# Nanobody mutations against Syntrophobacter fumaroxidans HicA

Target, HicA protein: MDGCTMNEEEGLDPAQRRTLYEILENSFRAKSGWDKVEGLFRALGAGFADNGDSRIQVFLNDVVAVFHRPYTQKEIHKGALMSVKRFLIQAGVAKPGE

Starting nanobody (numbered sequentially along the chain, like the target): QVQLQESGGGVVGPGGSLRLACAFSGRTTSKVALAWFRQTPGEERDFVAAISWSSGRTSYGDFVEGRFTITRDNAKNTVNLQMNFLKPEDTADYYCAAIQLMDDGGLKNYWGQGTQVTVSS

Here is the predicted structure of the unmutated complex.
């Protein structure tokens, strides 16, 4: 059991597909990075809690995660991107090591 | 329309263990996760752990570092948090939550009353 039941690229536009692959390859660097990650999550069918300005709760494919969203629209730092990548793998969007 | 009741909080020395329990009742859908959050005075609630009610998939906050384990008992409508190797930094009010995915893509959170965990030397 590889933890990935399906690869849900259906419904992603070309930019969102690029964002997904760049996150999985540890190469994603963009201004307003959290806006792009949130857009990707929405396109994948994730649910969100709008509970405040510093935290985002995400529910995707029966997996819940909570991320700290920075106040400014800067690049997402490496640790947060690793958490995003781990979440996508747990949710079955990608296989481990892809 | 979900009701949550926590138990198991208390005082323990550093390196000790506690087991928190959360009983829930009310109507839920298959798209619900049970979670633990914690809060210290003056700070936002911090995510500890979650478990999907239907699949049992789990997630943990980064500070947990493998020390806590969330489990469920579907027959008893309970969720437990086993907390090992407790540190003074783990001192907080611990809240059980139900996180339900709504049809419009939003999440609805239901909260318990909280149970205090104090780790003191």
């Amino acid at each position: 059991m590889d933890g990935c039941t399906m690869n849900e690229e259906e419904g992603l536009d070309p930019a969102q597909r690029r964002t997904l692959y760049e996150i999985l390859e540890n190469s994603f660097r963009a201004k307003s990075g959290w806006d792009k990650v949130e857009g990707l999550f929405r396109a994948l069918g994730a649910g969100f809690a709008d509970n405040g300005d510093s935290r985002i709760q995400v529910f995707l494919n029966d997996v819940v995660a909570v991320f700290h969203r920075p106040y400014t629209q800067k690049e997402i730092h490496k640790g947060a991107l690793m958490s995003v990548k781990r979440f996508l793998i747990q949710a079955g969007v990608a296989k481990p090591g892809e | 329309q979900v009701q949550l009741q926590e138990s198991g909080g208390g005082v323990v020395g550093p390196g000790g263990s506690l087991r928190l329990a959360c009983a829930f009742s009310g109507r839920t859908t298959s798209k619900v996760a049970l979670a633990w959050f914690r809060q210290t005075p003056g700070e936002e609630r911090d995510f500890v752990a979650a478990i999907s009610w239907s699949s049992g998939r789990t997630s943990y906050g980064d500070f947990v570092e493998g020390r806590f384990t969330i489990t469920r008992d579907n027959a008893k409508n309970t969720v437990n948090l086993q907390m090992n190797f407790l540190k003074p930094e783990d001192t907080a009010d611990y809240y059980c939550a139900a996180i339900q995915l709504m049809d419009d893509g939003g999440l609805k959170n239901y909260w318990g009353q909280g149970t205090q965990v104090t780790v003191s030397s």

All structures and binding outcomes here were computational predictions, and none was measured.

Design 1. With Ala33Leu and Arg57His, the binder was predicted to grip the target far worse than the starting sequence, the first reference. Ala33 in CDR1 had rested against target Val64, while Arg57 in CDR2 had lain along target Val63 and hydrogen-bonded to the Asn61 backbone. No reliable pose emerged. Leucine may have crowded the interface, or histidine may have lacked arginine's reach.

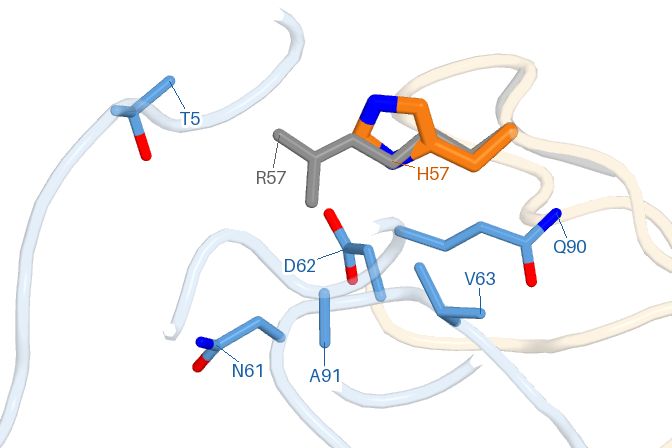
Arg57His overlaid on the earlier pose near target Asn61 and Val63, with the old side chain gray, the new one orange and target residues blue. Dashes in these pictures mark polar contacts in a single prediction; only those that persist from model to model count as bonds in the text.

Design 2. In terms of predicted binding, Val32Leu, Leu107Val and Asn109Thr made the binder inferior to the reference. In CDR3, Leu107 had covered target Gly47, Phe48, Ala49, Gln57 and Phe59. Valine kept the backbone hydrogen bond to Phe48 but missed the last two residues, a plausible cost of its shorter side chain. Binder Gly105 also lost its bond to Phe48. Thr109 preserved the hydrogen bond to target Gln57, and position 32 remained peripheral.

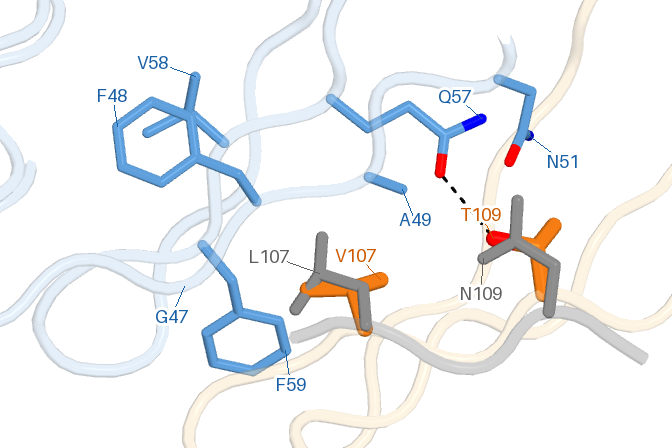
Leu107Val and Asn109Thr beside target Phe48, Gln57 and Phe59.

Design 3. Ile99Leu, Leu107Phe and Asn109Tyr on the binder sent predicted binding sharply down from the reference. The model could not place this variant confidently. Ile99 had only grazed the target, whereas Leu107 and Asn109 had both engaged target Gln57, so two aromatic rings there may have been too bulky.

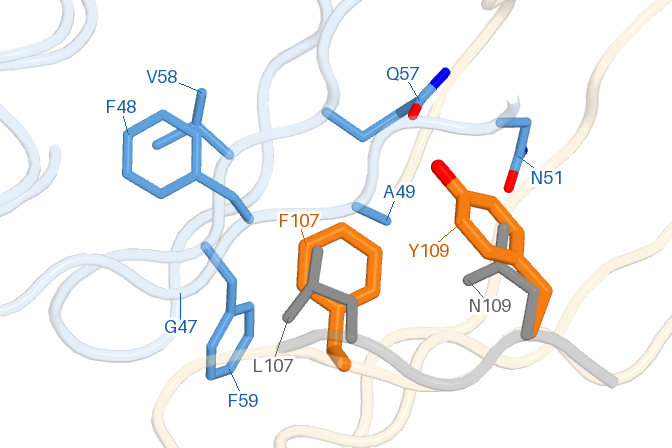
Leu107Phe and Asn109Tyr near target Ala49, Gln57 and Phe59.

Design 4. With Gly106Ser, the binder was predicted to grip better, and it became the reference. This CDR3 position only brushed target Phe48 before and after, and a new contact between framework Glu44 and target Asp53 explained little. Serine is less flexible than glycine and perhaps steadied the loop between binder residues 105 and 107, whose backbones both bonded to Phe48.

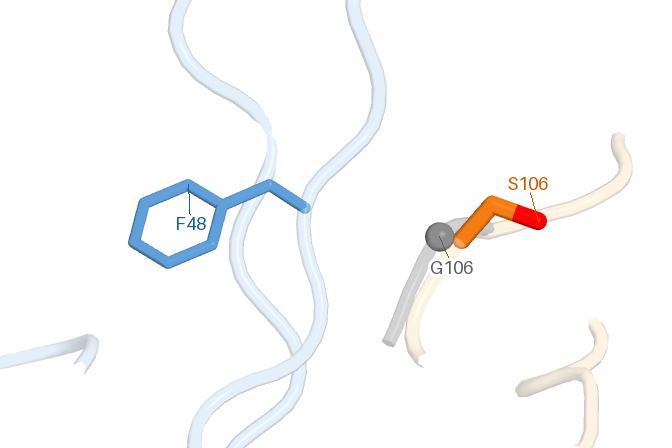
Gly106Ser beside target Phe48.

Design 5. For binding the target, Ser52Phe, Ser55Ala and Ser59Ala were expected to leave the binder far inferior to the reference. These CDR2 serines had all made hydrogen bonds, Ser52 and Ser55 to target Asp62, and Ser59 to the target Val64 backbone. All those bonds vanished, as did binder Ser54's bond to Asp62. Phe52 reached target Phe59, but nonpolar contact apparently could not replace hydroxyls around a carboxylate.

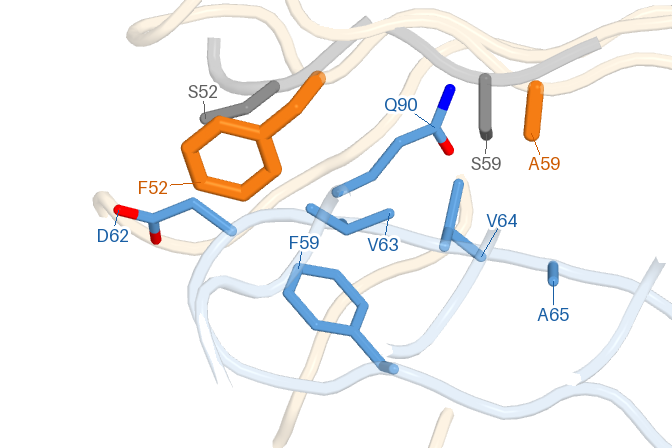
Ser52Phe and Ser59Ala near target Phe59, Asp62 and Val64.

Design 6. Ala50Met, Gly105His and Asn109Tyr on the binder: predicted binding fell far below the reference. Ala50 had sat against target Val64, Gly105 had bonded to the target Phe48 backbone, and Asn109 to target Gln57. Each replacement added bulk, but without a dependable pose, none could be singled out.

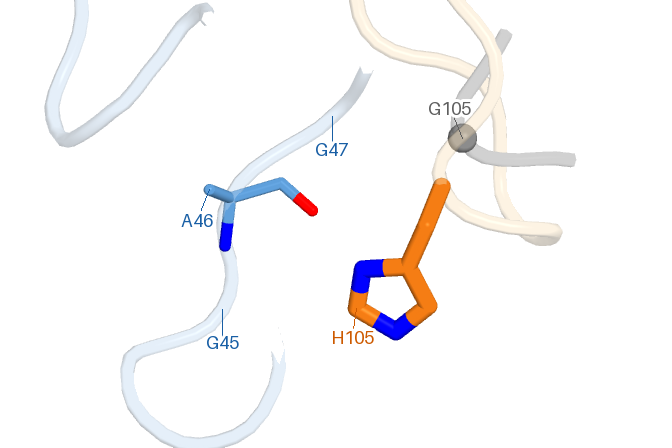
Gly105His near target Gly45, Ala46 and Gly47.

Design 7. With Asn109Trp alone, the modelled grip was far worse than the reference's, and no convincing complex formed. Asparagine's small amide had hydrogen-bonded to target Gln57, as threonine's hydroxyl had in design 2. This site therefore seemed to suit a compact polar group, which made Tyr109 a suspect in designs 3 and 6.

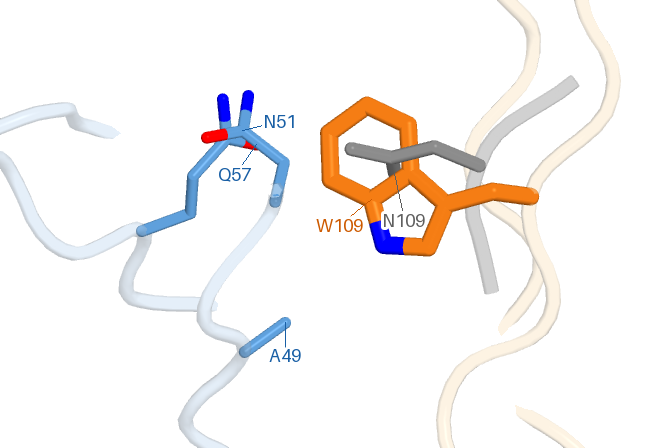
Asn109Trp near target Ala49, Asn51 and Gln57.

Design 8. In predicted binding, Trp53Leu, Arg57Lys and Gly105Arg made the binder superior to the reference, and all three were carried forward. Lys57, long and positive like arginine, kept the contacts with target Asn61 and Val63. Arg105 retained the backbone bond to target Phe48 and added contact with Gly45, while position 53 had no lasting contact either way. Binder Phe47 and Ile99 also settled against target Val64. The gain could not be assigned to one mutation.

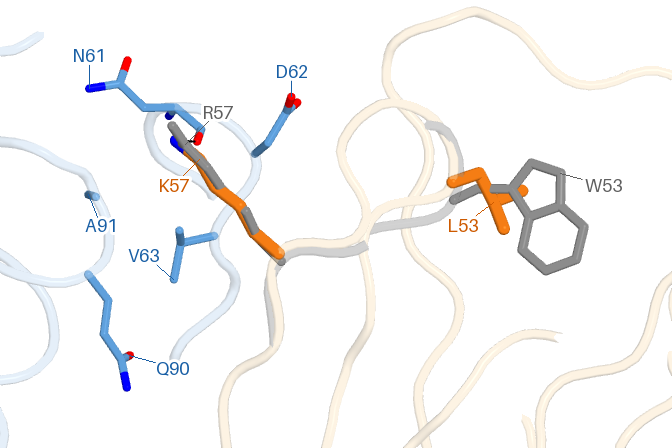
Arg57Lys and Trp53Leu, with target Asn61, Asp62 and Val63.

Design 9. Lys57Thr, Thr58His and Ser106Phe on the binder left predicted binding flat, so the reference stayed. Thr57 gave up target Asn61 and Val63 and touched target Asp62 instead. His58 made a backbone hydrogen bond to target Gln90, which Thr58 had only skimmed, and Phe106 stayed marginal. Gains and losses may have cancelled.

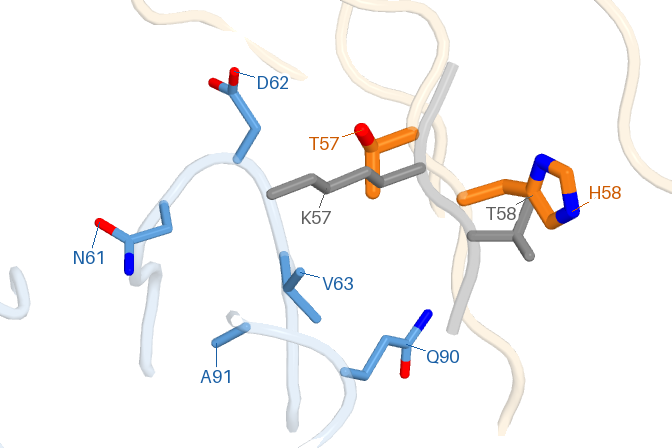
Lys57Thr and Thr58His near target Asn61, Asp62 and Gln90.

Design 10. With Ala50Met, the binder was predicted to grip worse than the reference. Methionine kept alanine's contact with target Val64 and added Val63, while binder Ser59 gained a hydrogen bond to target Gln90. The extra contacts did not explain the decline, though a long side chain may have strained a spot that a methyl group already filled.

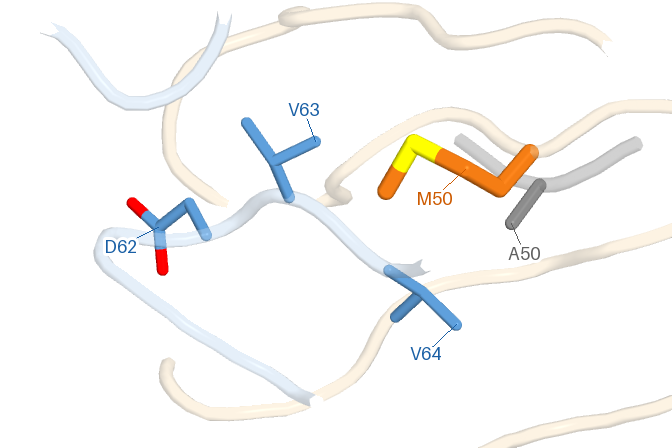
Ala50Met against target Val63 and Val64.

Design 11. In terms of computed binding, Ser55Thr put the binder on par with the reference and was not kept. Threonine still touched target Asp62, but the hydrogen bonds to it from binder positions 54 and 55 were lost. Those particular bonds thus appeared dispensable in this setting.

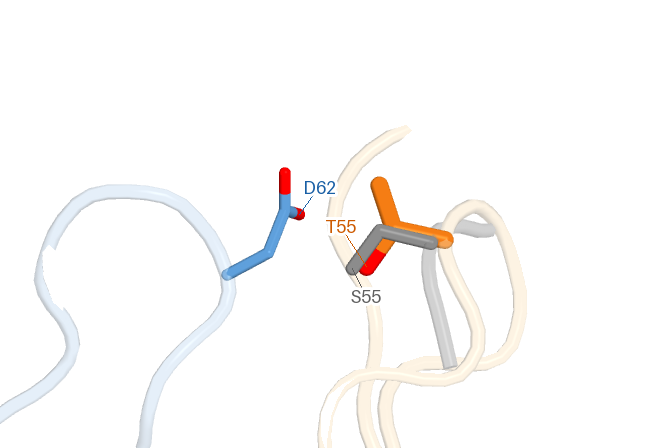
Ser55Thr beside target Asp62.

Design 12. Ser59Asn and Leu107Gly on the binder drove predicted binding far below the reference, with no trustworthy pose. Glycine removed the side chain that had spanned the target from Gly47–Ala49 to Gln57–Phe59, the likelier cause. Asparagine might also have disturbed the bond from binder Ser59 to the target Val64 backbone.

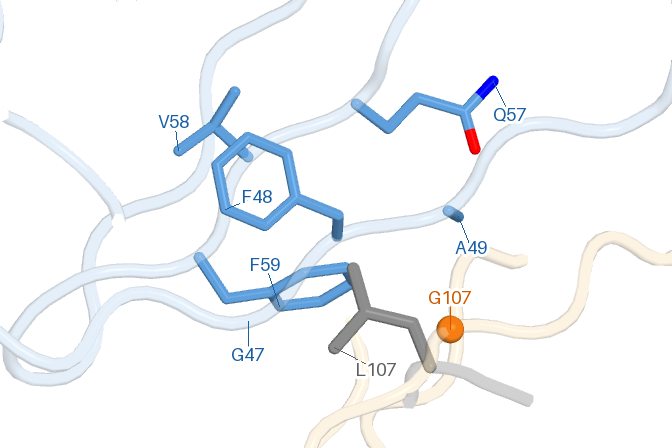
Leu107Gly facing target Phe48, Gln57 and Phe59.

Design 13. With Ser52Tyr, the predicted grip was far worse than the reference's. Serine had nestled against target Asp62. Tyrosine hydrogen-bonded to that residue and reached target Phe59, but binder Ser54 lost its bond to Asp62, and Lys57 its bond to the target Asn61 backbone. Like phenylalanine in design 5, the ring probably displaced its CDR2 neighbors.

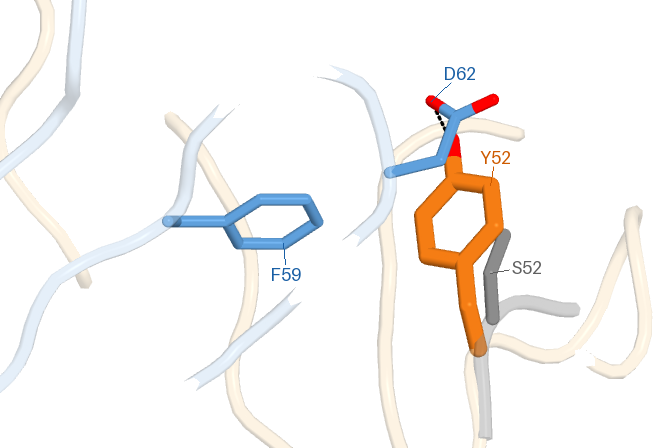
Ser52Tyr near target Phe59 and Asp62.

Design 14. As modelled, Thr58Gly and Arg105Ile made the binder far inferior to the reference at binding the target. Ile105 kept the backbone bond to target Phe48 but lost Gly45, position 58 stayed at the fringe of target Gln90, and binder Ser55 lost its bond to target Asp62. These modest changes hardly explained the drop. Glycine may have loosened CDR2, or branched isoleucine may have strained CDR3.

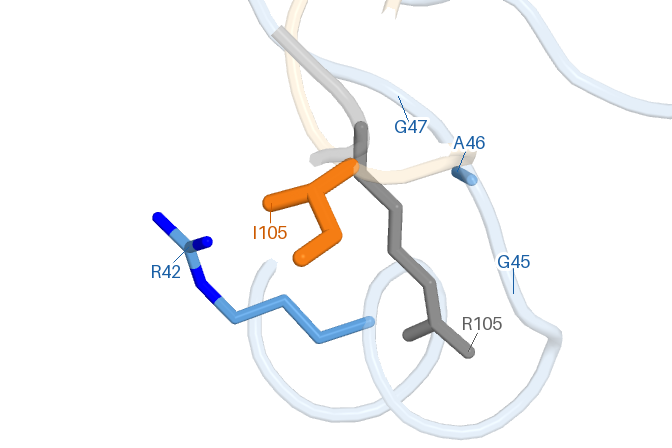
Arg105Ile near target Arg42, Gly45 and Gly47.

Design 15. Thr58Ile and Leu107Arg on the binder: predicted binding was steeply down from the reference, and the pose was unresolved. Thr58 had scarcely met target Gln90, so suspicion fell on Arg107, which put a charge where leucine had covered a largely nonpolar target patch.

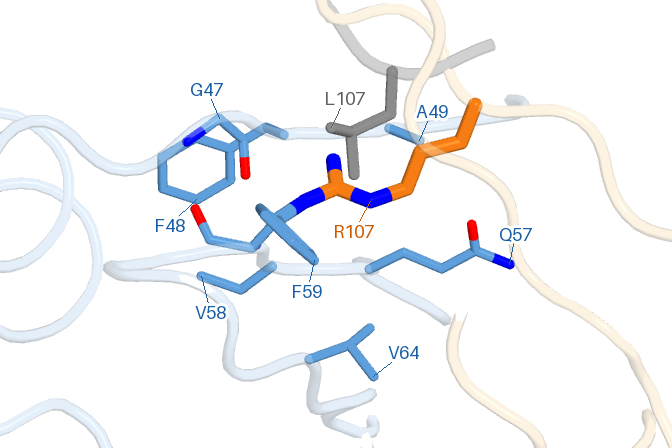
Leu107Arg near target Phe48, Gln57 and Phe59.

Design 16. With Ala50Gly, Ile99Ser and Arg105Gly, the binder was predicted to grip far worse than the reference and found no credible pose. Ala50 and Ile99 had both pressed on target Val64, and Arg105 on target Gly45. Since glycine had served at 105 in earlier references, stripping nonpolar cover from Val64 seemed the better explanation.

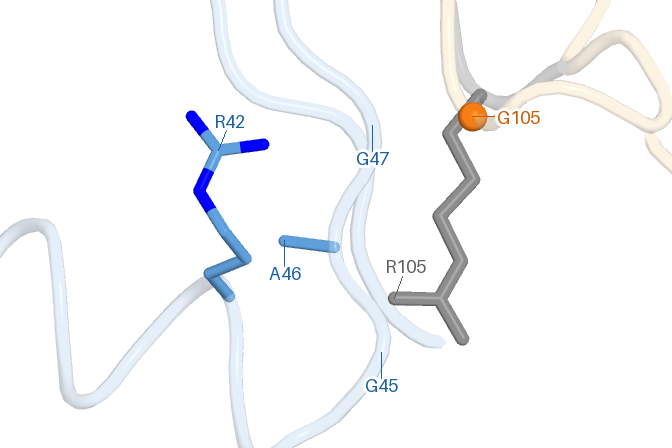
Arg105Gly near target Gly45, Ala46 and Gly47.

Design 17. For predicted binding, Lys31Pro and Arg105Gly left the binder level with the reference, which was retained. Pro31 lost lysine's faint contacts with target Phe59 and Asp62, although binder Val32 now met Phe59. Gly105 lost both the target Gly45 contact and the Phe48 backbone bond. Arginine therefore looked inessential here, unless the CDR1 change had compensated.

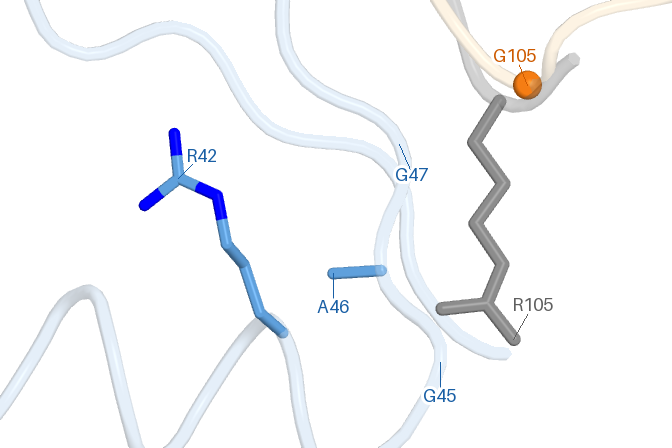
Arg105Gly with target Arg42, Gly45 and Gly47.

Design 18. Ser30Gly and Met102Arg on the binder raised predicted binding above the reference, and both were kept. Neither position, in CDR1 and CDR3 respectively, held a lasting target contact before or after. Binder Lys31 moved against target Phe59, so the benefit may have come indirectly through loop shape.

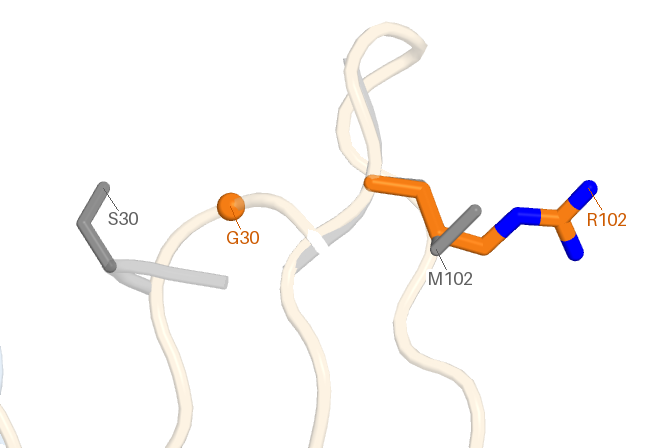
Ser30Gly and Met102Arg, with the old binder overlaid on the new pose and no target residue near enough to draw.

Design 18 was the best overall, with a confidently modelled interface and far better predicted binding than the start. It carried Ser30Gly, Trp53Leu, Arg57Lys, Met102Arg, Gly105Arg and Gly106Ser.

Final nanobody: QVQLQESGGGVVGPGGSLRLACAFSGRTTGKVALAWFRQTPGEERDFVAAISLSSGKTSYGDFVEGRFTITRDNAKNTVNLQMNFLKPEDTADYYCAAIQLRDDRSLKNYWGQGTQVTVSS

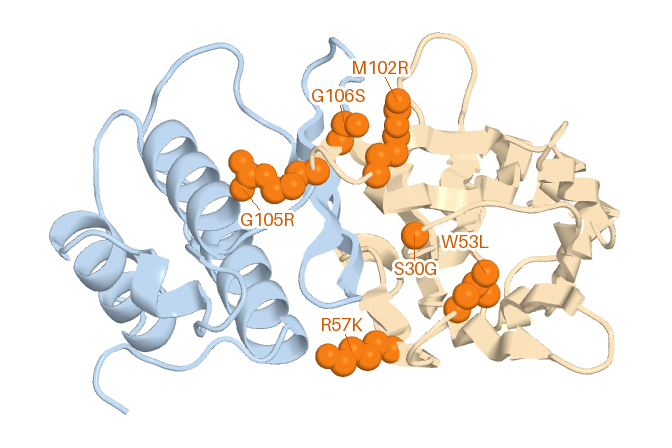
The final complex, with the target pale blue, the binder pale orange and side chains that differ from the start as orange spheres.

The predictions favored a binder that covered HicA's exposed strands with closely fitted nonpolar side chains. Leu107 lay across target Gly47–Ala49 and Gln57–Phe59 while bonding to the Phe48 backbone, and Leu101 added cover on Phe59. Binder Phe37, Phe47, Ala50 and Ile99 enclosed target Val64 and Val66.

Around that core, the predictions favored compact polar residues: serines at binder positions 52, 54 and 55 beside target Asp62, Ser59 for the target Val64 backbone, and Asn109 for target Gln57. Long, positive side chains suited binder position 57, which reached the target Asn61 backbone, and position 31, whose lysine finally formed a salt bridge with target Asp62, though both could be replaced in combination with other mutations. The binder's own Asp62 paired with target Arg86 and Ser83 but was never varied.

The clearest things to avoid were aromatic rings at binder positions 52 and 109 and methionine at 50. Every design that replaced Leu107 or trimmed the cover on target Val64 at positions 50 and 99 also fared worse, although always alongside other mutations. The predictions favored preserving this core and varying the loop positions at its edges.